Sequence variants of an antibody Fv designed against Bacillus Gp6

Target, the Gp6 protein of Bacillus: MDQTLNETLLEDVKSRLRITWNDEDAQLIKTIERGKAYLQNLCGTSFSFEEEDQVKQLLIERCRYEYNNALEDFEKNFRGELQRLIIDSALKERAKDEVIQ

Starting Fv (heavy- and light-chain residues prefixed H: and L:, target residues unprefixed, each chain numbered sequentially): VH: QVQLVQSGAEVKKPGASVKVSCKGSGYTFSLTKMHWVRQAPGQRLEWIGEIVVFLELTKYNQKFKGRVTLTVDISASTAYMELSSLRSEDTAVYYCARGDLDSGVNALDIWGQGTLVTVSS VL: DVVMTQSPLSLPVTPGEPASISCRSSQSLQDSLVLNHLNWYLQKPGQSPQLLIYGASNRFSGVPDRFSGSGSGTDFTLKISRVEAEDVGVYYCMQIRRNPHTFGQGTKVEIK

Predicted structure:
């Protein structure tokens, strides 16, 4: 597990939630790991979560919804974005496999 | 306890259809995929397809495309696989298997007990 | 389709001895972040398959530590350090990188 990446994601999530305290850091890290797993399992591939892109924004939003006990609403509200991510990630992985190194 | 319970054995004639049910319990059904896998007597396991439950988004093994339909009833925590235009070579045990989205385990981690479908004239 | 090839197909073992099962894929199972999408299952006689190893090398919850997985890309191995009588059954590798997901032929492990 990349601890520097997890620290960066933790700060991004805390910023989104306007959390300035550290008491919940362990809980938030678990929320981040569940969100990473969810998006990767949904798409059948790995993401770095380092880019400021759609998958990182979906991770942060999922963490926000889960923190607020509203996880079912995340799936409803982001249905279209999640479907697009599945399609786009499959196309990117296929294109990478076809590139001559 | 996480559990998948499938409907009972079926005997069908060639050309008929079969619909197998798979009820999940002990977990959040919408946070999963449901896979379907079959095993003909003495043969390897064969993946039929999957459905992302909350999206109702399906992927099928091309071998079965046009004959298989995967659906879910989220309120009943139940997945269904319907296979049409049955042939004798479709005789197999049909399994449902869960893929949890909300964990670090990317695999078919929990399996149903299997449903024997026999196609004979 | 990604072809999964297991060897041996039959593996008689004496309890307490090690066992090793090979799985090869016709295409790389490694994604762009070097994760290997290869899982191992055991199907005991008369039972549904059960997950042993995911991501090539991670033991699933409750699986004894005598089971270990290794390998990357196209070449994977399942090892049982000391076979026990309860380990008999058919072992399958499964790739989940490509549609359709595909299984190896199975390796039947039995007590000799």
């Amino acid at each position: 597990m990349d601890q520097t990446l997890n620290e960066t994601l933790l700060e991004d999530v805390k910023s989104r939630l306007r959390i300035t305290w550290n008491d919940e850091d362990a809980q938030l890290i678990k929320t981040i790991e569940r969100g990473k797993a969810y998006l990767q399992n949904l798409c059948g591939t790995s993401f770095s979560f380092e880019e400021e892109d759609q998958v990182k924004q979906l991770l942060i939003e999922r963490c926000r919804y889960e923190y607020n006990n509203a996880l079912e609403d995340f799936e409803k509200n982001f249905r279209g974005e999640l479907q697009r991510l599945i399609i786009d990630s499959a196309l990117k992985e296929r294109a990478k496999d076809e590139v001559i190194q | 306890q996480v559990q998948l319970v499938q409907s009972g054995a079926e005997v069908k004639k060639p050309g008929a259809s079969v619909k197998v049910s798979c009820k999940g319990s002990g977990y959040t059904f919408s946070l999963t995929k449901m896979h379907w896998v079959r095993q003909a007597p003495g043969q390897r396991l064969e993946w039929i397809g999957e459905i992302v439950v909350f999206l109702e988004l399906t992927k099928y093994n091309q071998k079965f495309k046009g004959r298989v339909t995967l659906t879910v009833d989220i309120s009943a925590s139940t997945a269904y696989m319907e296979l049409s235009s049955l042939r004798s070579e479709d005789t197999a045990v049909y399994y449902c298997a869960r893929g949890d989205l909300d964990s670090g385990v990317n695999a078919l981690d929990i399996w149903g007990q299997g449903t024997l479908v026999t196609v004979s004239s | 389709d990604v072809v999964m090839t297991q060897s041996p197909l039959s593996l008689p073992v004496t309890p307490g001895e090690p066992a090793s099962i090979s799985c090869r894929s016709s295409q790389s199972l490694q994604d762009s972040l070097v994760l290997n999408h290869l899982n191992w299952y055991l199907q005991k006689p008369g039972q549904s398959p059960q997950l042993l190893i995911y991501g090539a090398s991670n033991r699933f919850s409750g699986v004894p530590d005598r089971f270990s997985g290794s390998g990357s890309g196209t070449d994977f191995t399942l090892k049982i350090s000391r076979v026990e009588a309860e380990d008999v059954g058919v072992y399958y590798c499964m790739q989940i990188r490509r549609n359709p997901h595909t299984f190896g032929q199975g390796t039947k492990v039995e007590i000799k």

All structures and effects on binding described here were computed, not measured in the laboratory.

Step 1. The swap H:D102E lengthened a CDR-H3 aspartate that formed a salt bridge with Arg62. The model suggested that it greatly enhanced recognition of the target, and the variant became the parent sequence. H:Glu102 kept the bridge despite lying near the like-charged Glu66. Its extra methylene may have let the carboxylate meet Arg62 with less strain.

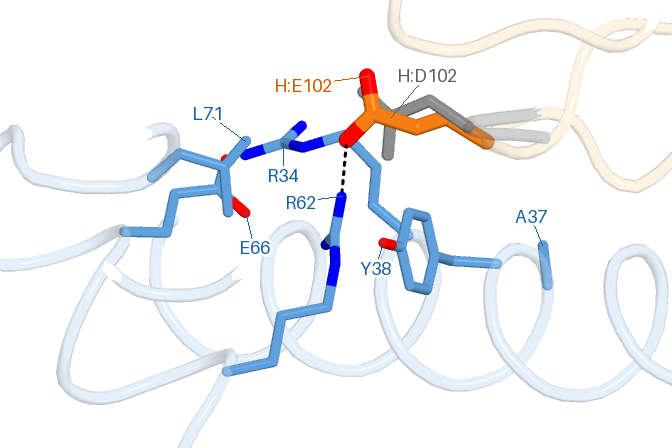
H:D102E near Arg62 and Glu66, with the old side chain gray, the new one orange and target residues blue. Throughout, dashed lines are the polar contacts of just the one model drawn; only those that persist from model to model count as bonds in the text.

Step 2. H:E102D shortened the Arg62 partner, while H:G104L, L:L35V and L:H37F replaced residues that grazed Ala37, Ser46 and Gly44/Thr45, respectively. In the parent sequence, these swaps seemed highly unfavorable to predicted binding and were dropped. H:Asp102 still bridged to Arg62, but hydrogen bonds from L:Asp31 to the Ser46 backbone and L:Ser32 to Lys96 disappeared. Given step 1, the shorter acid probably contributed.

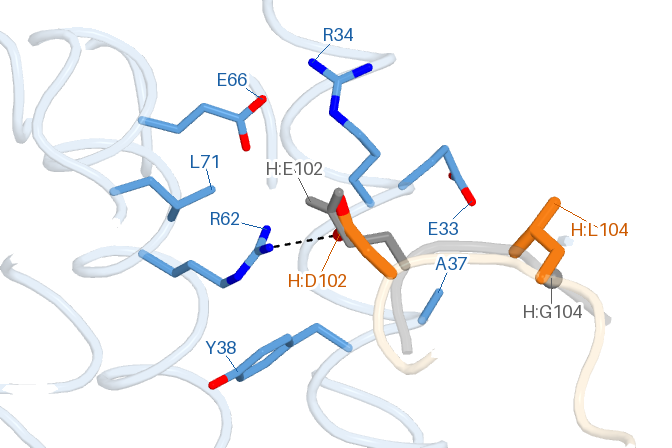
H:E102D and H:G104L with Arg34, Ala37 and Arg62.

Step 3. H:S103I and H:G104R altered a serine whose backbone hydrogen-bonded to Asn41 and a glycine that skimmed Ala37. Computed binding strength shrank, and neither swap was kept. The backbone bond survived and the arginine made only glancing contact, while H:Lys33 came off Leu42 and L:Ser32 lost its bond to Lys96. The added bulk may have disturbed the wider fit.

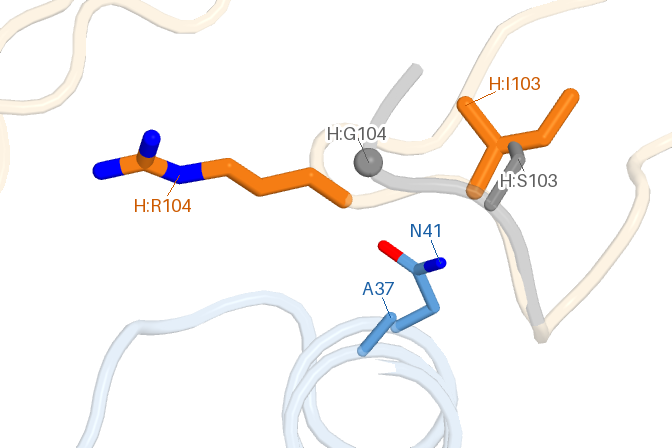
H:S103I and H:G104R beside Ala37 and Asn41.

Step 4. H:F54H replaced a CDR-H2 ring lying against Tyr38, Glu75 and Leu82, and L:D31S a CDR-L1 aspartate hydrogen-bonded to Ser46. The variant was predicted to bind less strongly than the parent sequence and was set aside. H:His54 hydrogen-bonded to Tyr38 but lost Leu82 and a backbone bond to Arg79, while L:Ser31 no longer held Ser46. Either reduced nonpolar packing or the missing bonds could have been responsible.

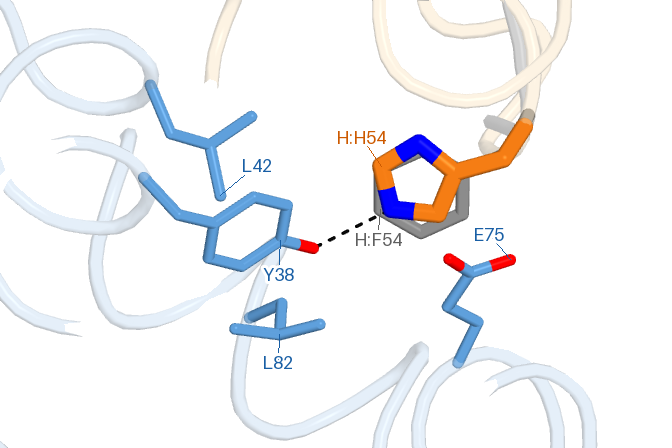
H:F54H among Tyr38, Glu75 and Leu82.

Step 5. H:E102W exchanged the glutamate paired with Arg62 for tryptophan. The expected effect on affinity was severely detrimental, so glutamate stayed. The variant could not be placed reliably on the target, leaving its contacts unknown. A bulky, neutral indole presumably suited this charged site poorly.

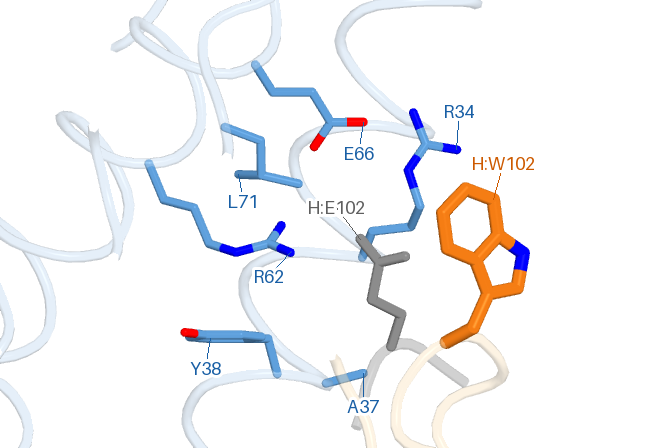
H:E102W superimposed on the parent pose, near Arg34, Arg62 and Glu66.

Step 6. H:G99L added a side chain at a CDR-H3 position with no lasting target contact, and L:L35A trimmed a leucine that brushed Ser46. Modelling suggested that the pair enhanced recognition, and both entered the parent sequence. H:Leu99 rested against Asn41, and new hydrogen bonds joined H:Lys33 to the Leu42 backbone and the L:Ser32 backbone to Glu93. Filling space beside Asn41 plausibly helped, although neither swap was tested alone.

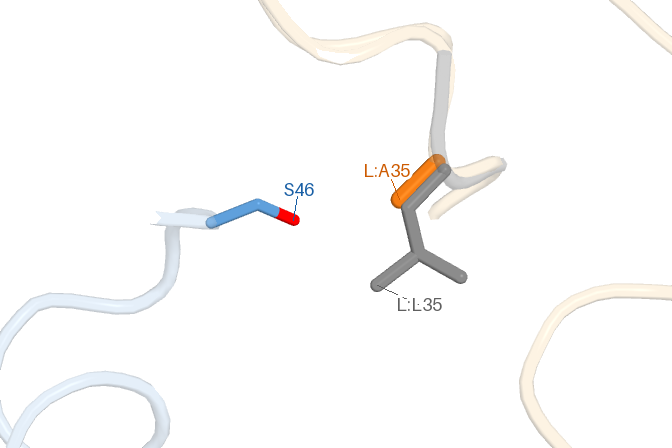
L:L35A beside Ser46.

Step 7. H:N106M changed a CDR-H3 residue contacting Asn41, and L:L33G removed a CDR-L1 side chain covering Ser46, Phe47 and Ser48. Together they seemed inconsequential for predicted binding and were not retained. H:Met106 spread across Gln40, Asn41 and Gly44, whereas L:Gly33 offered only a backbone hydrogen bond to Ser46. The effects may have cancelled, or each may have been small.

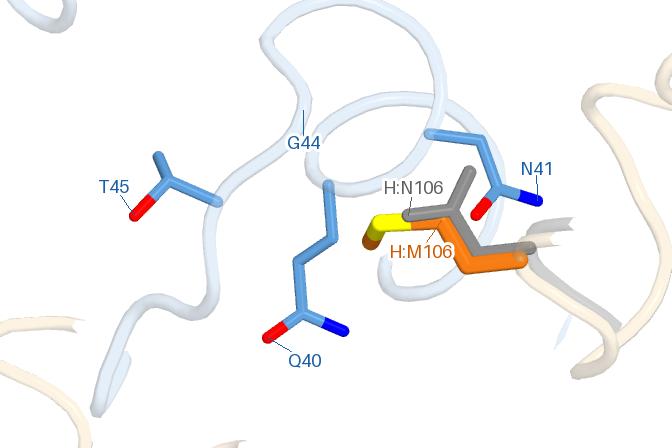
H:N106M with Gln40, Asn41 and Gly44.

Step 8. H:F54K and L:D31H replaced the ring against Tyr38, Glu75 and Leu82 and the aspartate holding Ser46; H:V105T and L:H37F changed residues loosely adjoining Asn41 and Gly44/Thr45. Modelled binding strength fell sharply, and the parent sequence stood. H:Lys54 kept only Glu75, H:Leu31 left Tyr38, and L:His31 bonded to Thr45 and Glu93 instead of Ser46. As in step 4, heavy position 54 and light position 31 were plausible but inseparable causes.

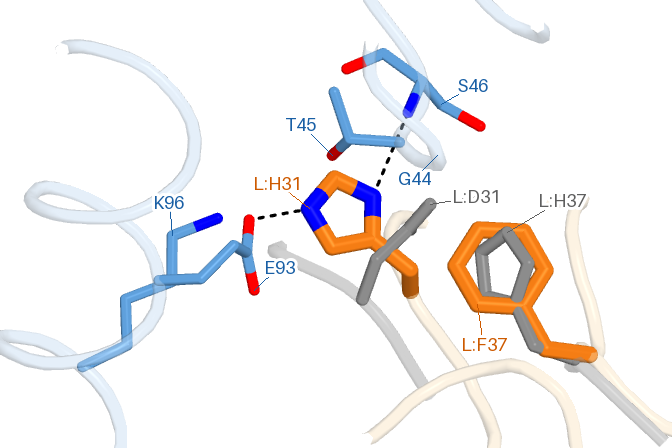
L:D31H and L:H37F with Gly44, Thr45, Ser46 and Glu93.

Step 9. H:S30T, H:L99P, L:L33N and L:R97Y replaced residues that, respectively, grazed Glu75, touched Asn41, covered Ser46 to Ser48, and formed salt bridges with Glu93 and Asp97. The variant was predicted to bind about as strongly as the parent sequence, which was kept. H:Thr30 hydrogen-bonded to Glu75, L:Asn33 to the Ser46 backbone and L:Tyr97 to Glu93. These bonds perhaps offset the lost bridges and looser packing at Asn41 and Tyr38.

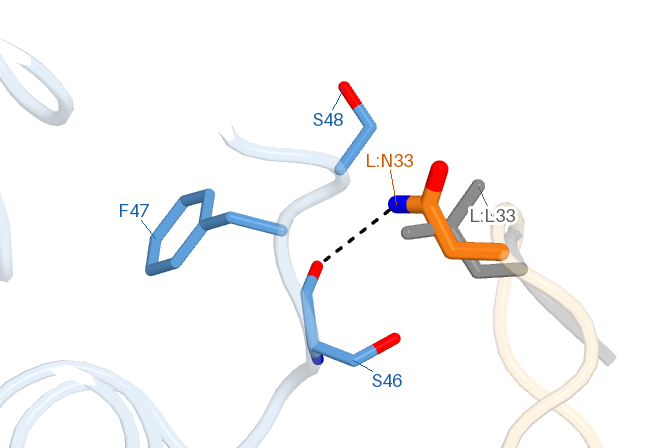
L:L33N along Ser46, Phe47 and Ser48.

Step 10. H:G104M, H:N106D and L:L33F changed the neighbors of Ala37, Asn41 and the Ser46 loop, and L:R98L replaced a CDR-L3 arginine paired with Asp97. No appreciable effect on affinity was expected, and none was adopted. L:Phe33 lay against Ser46 and Ser48, while the other new residues made marginal contact. Relief of repulsion from nearby Arg94 may have compensated for losing the arginine's salt bridge.

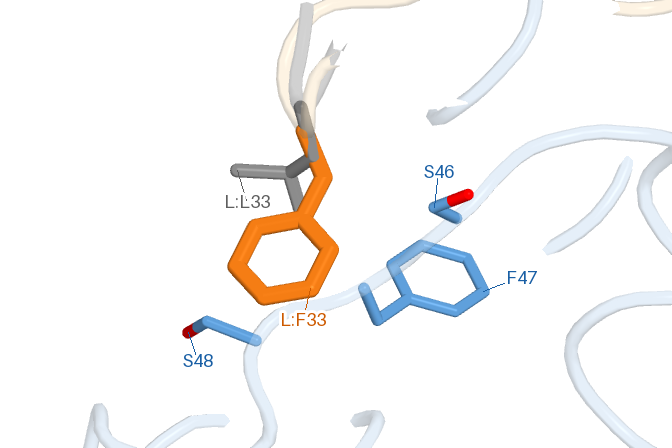
L:L33F next to Ser46, Phe47 and Ser48.

Step 11. H:K33T shortened a CDR-H1 lysine that hydrogen-bonded to the Asn41 and Leu42 backbones, and H:F54Y added a hydroxyl to the ring against Tyr38, Glu75 and Leu82. The model suggested that the pair hindered recognition, so it was discarded. H:Thr33 had no persistent contact, and H:Tyr54 touched Glu75 and Lys76, having left Tyr38 and Leu82. Threonine probably lacked the reach, and the hydroxyl may have resisted burial; their shares remained unresolved.

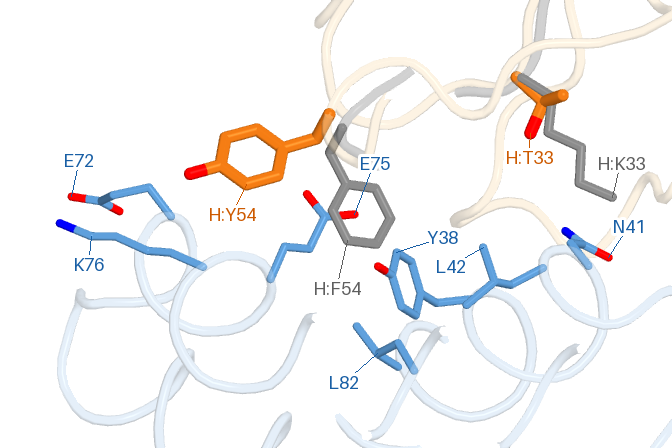
H:F54Y and H:K33T with Tyr38, Asn41, Leu42, Glu75 and Lys76.

Step 12. H:L101Y and H:N106Y put aromatic rings in place of a leucine nestled among Tyr38, Asn41 and Leu42 and an asparagine against Asn41. The combination seemed strongly unfavorable to computed binding and was rejected. H:Tyr101 kept most contacts but lost its backbone bond to Asn41, H:Tyr106 reached Gly44, and H:Phe54 separated from Tyr38. Crowding was possible, but these modest changes did not explain so large a loss.

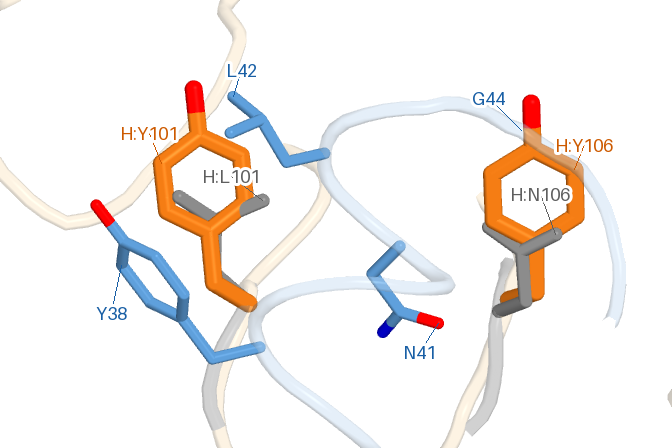
H:L101Y and H:N106Y with Tyr38, Asn41, Leu42 and Gly44.

Step 13. H:V52L, H:G104R, H:N106H and L:S32W enlarged the residues facing Leu42, Ala37, Asn41 and Glu93/Lys96, respectively. Predicted binding strength persisted at about the same level, and the parent sequence was unchanged. H:His106 hydrogen-bonded to Asn41, and L:Trp32 traded Glu93 for the Ser46 backbone while lying against Lys92 and Lys96. These positions apparently had room for larger groups, without net benefit.

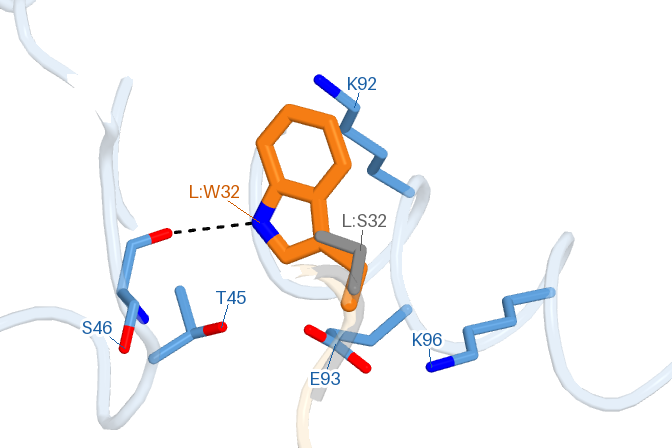
L:S32W among Ser46, Lys92, Glu93 and Lys96.

Step 14. H:L55R, H:E102G, H:S103D and L:R98I each altered charge, at residues contacting Arg79/Gln83, Arg34/Arg62, Asn41 and Asp97, respectively. The variant was computed to bind far less strongly than the parent sequence and was abandoned. No dependable arrangement of the complex emerged. Removal of the glutamate was a likely contributor, in line with steps 2 and 5, and an arginine facing Arg79 could have added repulsion.

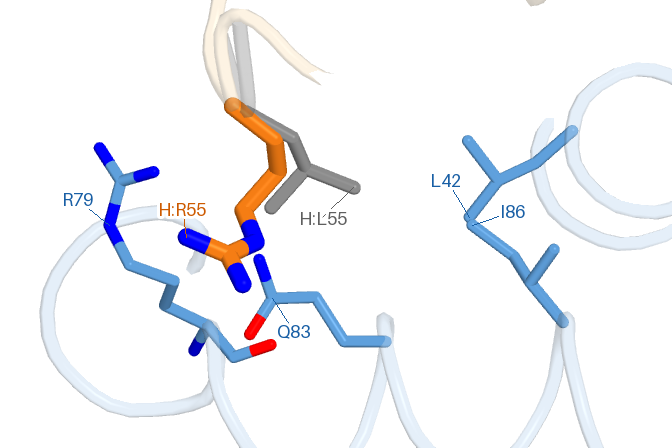
H:L55R superimposed on the parent pose, near Arg79, Gln83 and Ile86.

Step 15. H:V52I, H:G104P and H:N106M changed the residues beside Leu42, Ala37 and Asn41, and L:N99Y one without a stable target contact. The predicted effect on affinity was beneficial, and all four joined the parent sequence. H:Met106 covered Gln40, Asn41 and Gly44, and H:Phe54 joined H:Ile52 against Leu42, although H:Leu57 left Ile86 and H:Lys33 lost its Leu42 backbone bond. L:Tyr99 remained unengaged. Broader packing and a proline-stiffened loop may have helped, but no single swap could be credited.

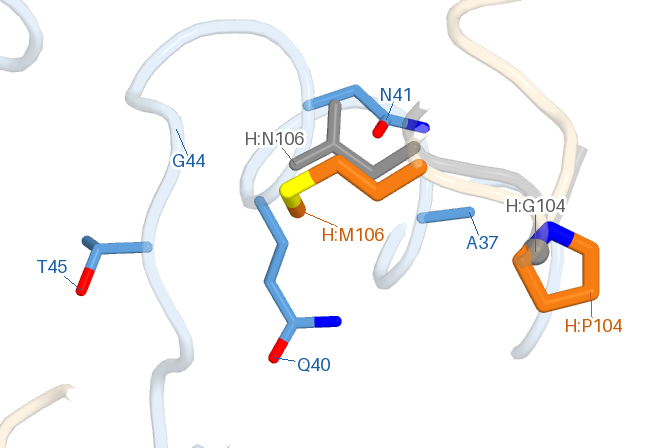
H:N106M and H:G104P with Ala37, Gln40, Asn41 and Gly44.

Step 16. L:S32T added a methyl group to a serine hydrogen-bonded to Glu93. The model suggested that recognition was essentially unaffected, and serine was retained. L:Thr32 bonded to Glu93 through its side chain and backbone, so the conserved hydroxyl probably did the same job.

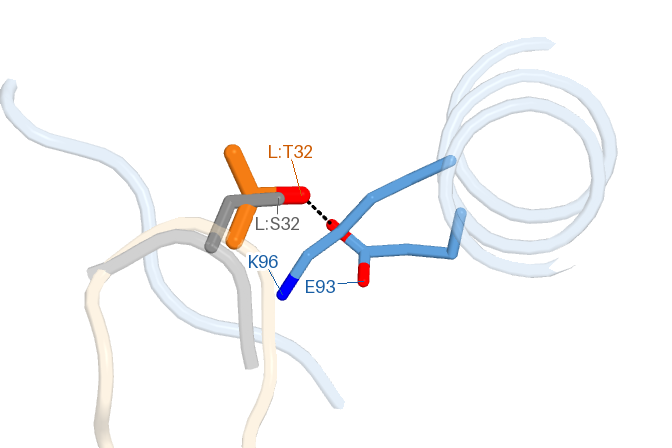
L:S32T beside Glu93 and Lys96.

Step 17. L:L33V shortened the leucine spanning Ser46, Phe47 and Ser48. In the parent sequence it seemed inconsequential for modelled binding and was not carried forward. L:Val33 kept Ser46 and Phe47, implying that the Ser48 contact mattered little.

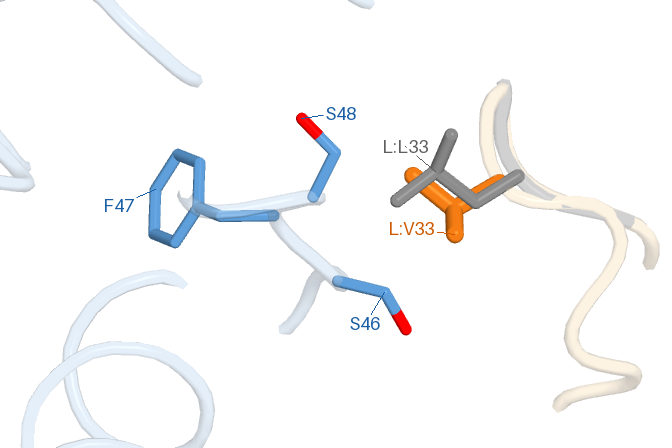
L:L33V with Ser46, Phe47 and Ser48.

Step 18. L:L33E replaced the same leucine over Ser46 to Ser48 with an acid. Expected binding strength held roughly steady, and leucine remained. L:Glu33 preserved the packing, while L:Asp31 gained a hydrogen bond to Thr45 and L:Arg98 one to the Glu93 backbone. The site was probably exposed enough to keep a charge solvated.

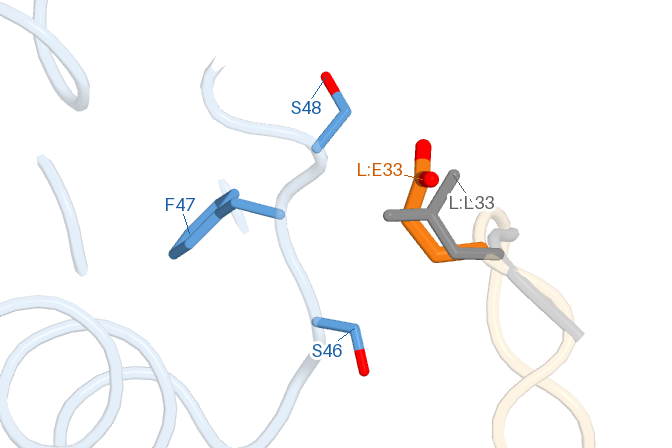
L:L33E against Ser46, Phe47 and Ser48.

The best design overall came from step 15 and was predicted to bind far better than the starting Fv, with a confidently modelled interface. It carried H:V52I, H:G99L, H:D102E, H:G104P, H:N106M, L:L35A and L:N99Y.

Final sequence: VH: QVQLVQSGAEVKKPGASVKVSCKGSGYTFSLTKMHWVRQAPGQRLEWIGEIIVFLELTKYNQKFKGRVTLTVDISASTAYMELSSLRSEDTAVYYCARLDLESPVMALDIWGQGTLVTVSS VL: DVVMTQSPLSLPVTPGEPASISCRSSQSLQDSLVANHLNWYLQKPGQSPQLLIYGASNRFSGVPDRFSGSGSGTDFTLKISRVEAEDVGVYYCMQIRRYPHTFGQGTKVEIK

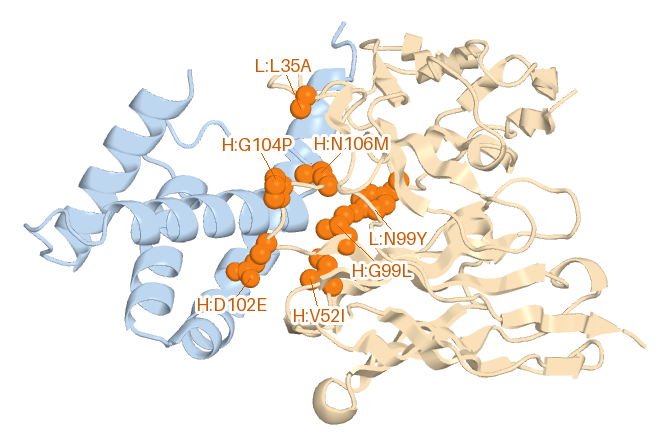
The final complex, with Gp6 pale blue, the Fv pale orange and side chains differing from the start as orange spheres.

The predictions most clearly favored glutamate at heavy position 102, paired with Arg62; aspartate and tryptophan each fared far worse. They also favored nonpolar side chains around the helical stretch from Tyr38 to Leu42, namely H:Ile52, H:Phe54, H:Leu99, H:Leu101 and H:Met106, supported by hydrogen bonds from the CDR-H3 backbone and the long H:Lys33 side chain. H:Leu55 lay against Arg79 and Gln83, and L:Asp31 supplied a carboxylate for Ser46. These further preferences rested on combined swaps and were less certain.

Light position 33 accepted nonpolar or acidic residues, and light position 32 either serine or threonine. L:Arg97 and L:Arg98 complemented the acidic Glu93/Asp97 patch, although each was replaced in a combination without net predicted cost. Extra contacts alone did not ensure a gain. The predictions disfavored variants that removed H:Glu102, made H:Phe54 more polar, shortened H:Lys33, replaced L:Asp31, or added bulk jointly at heavy positions 101 and 106 or 103 and 104.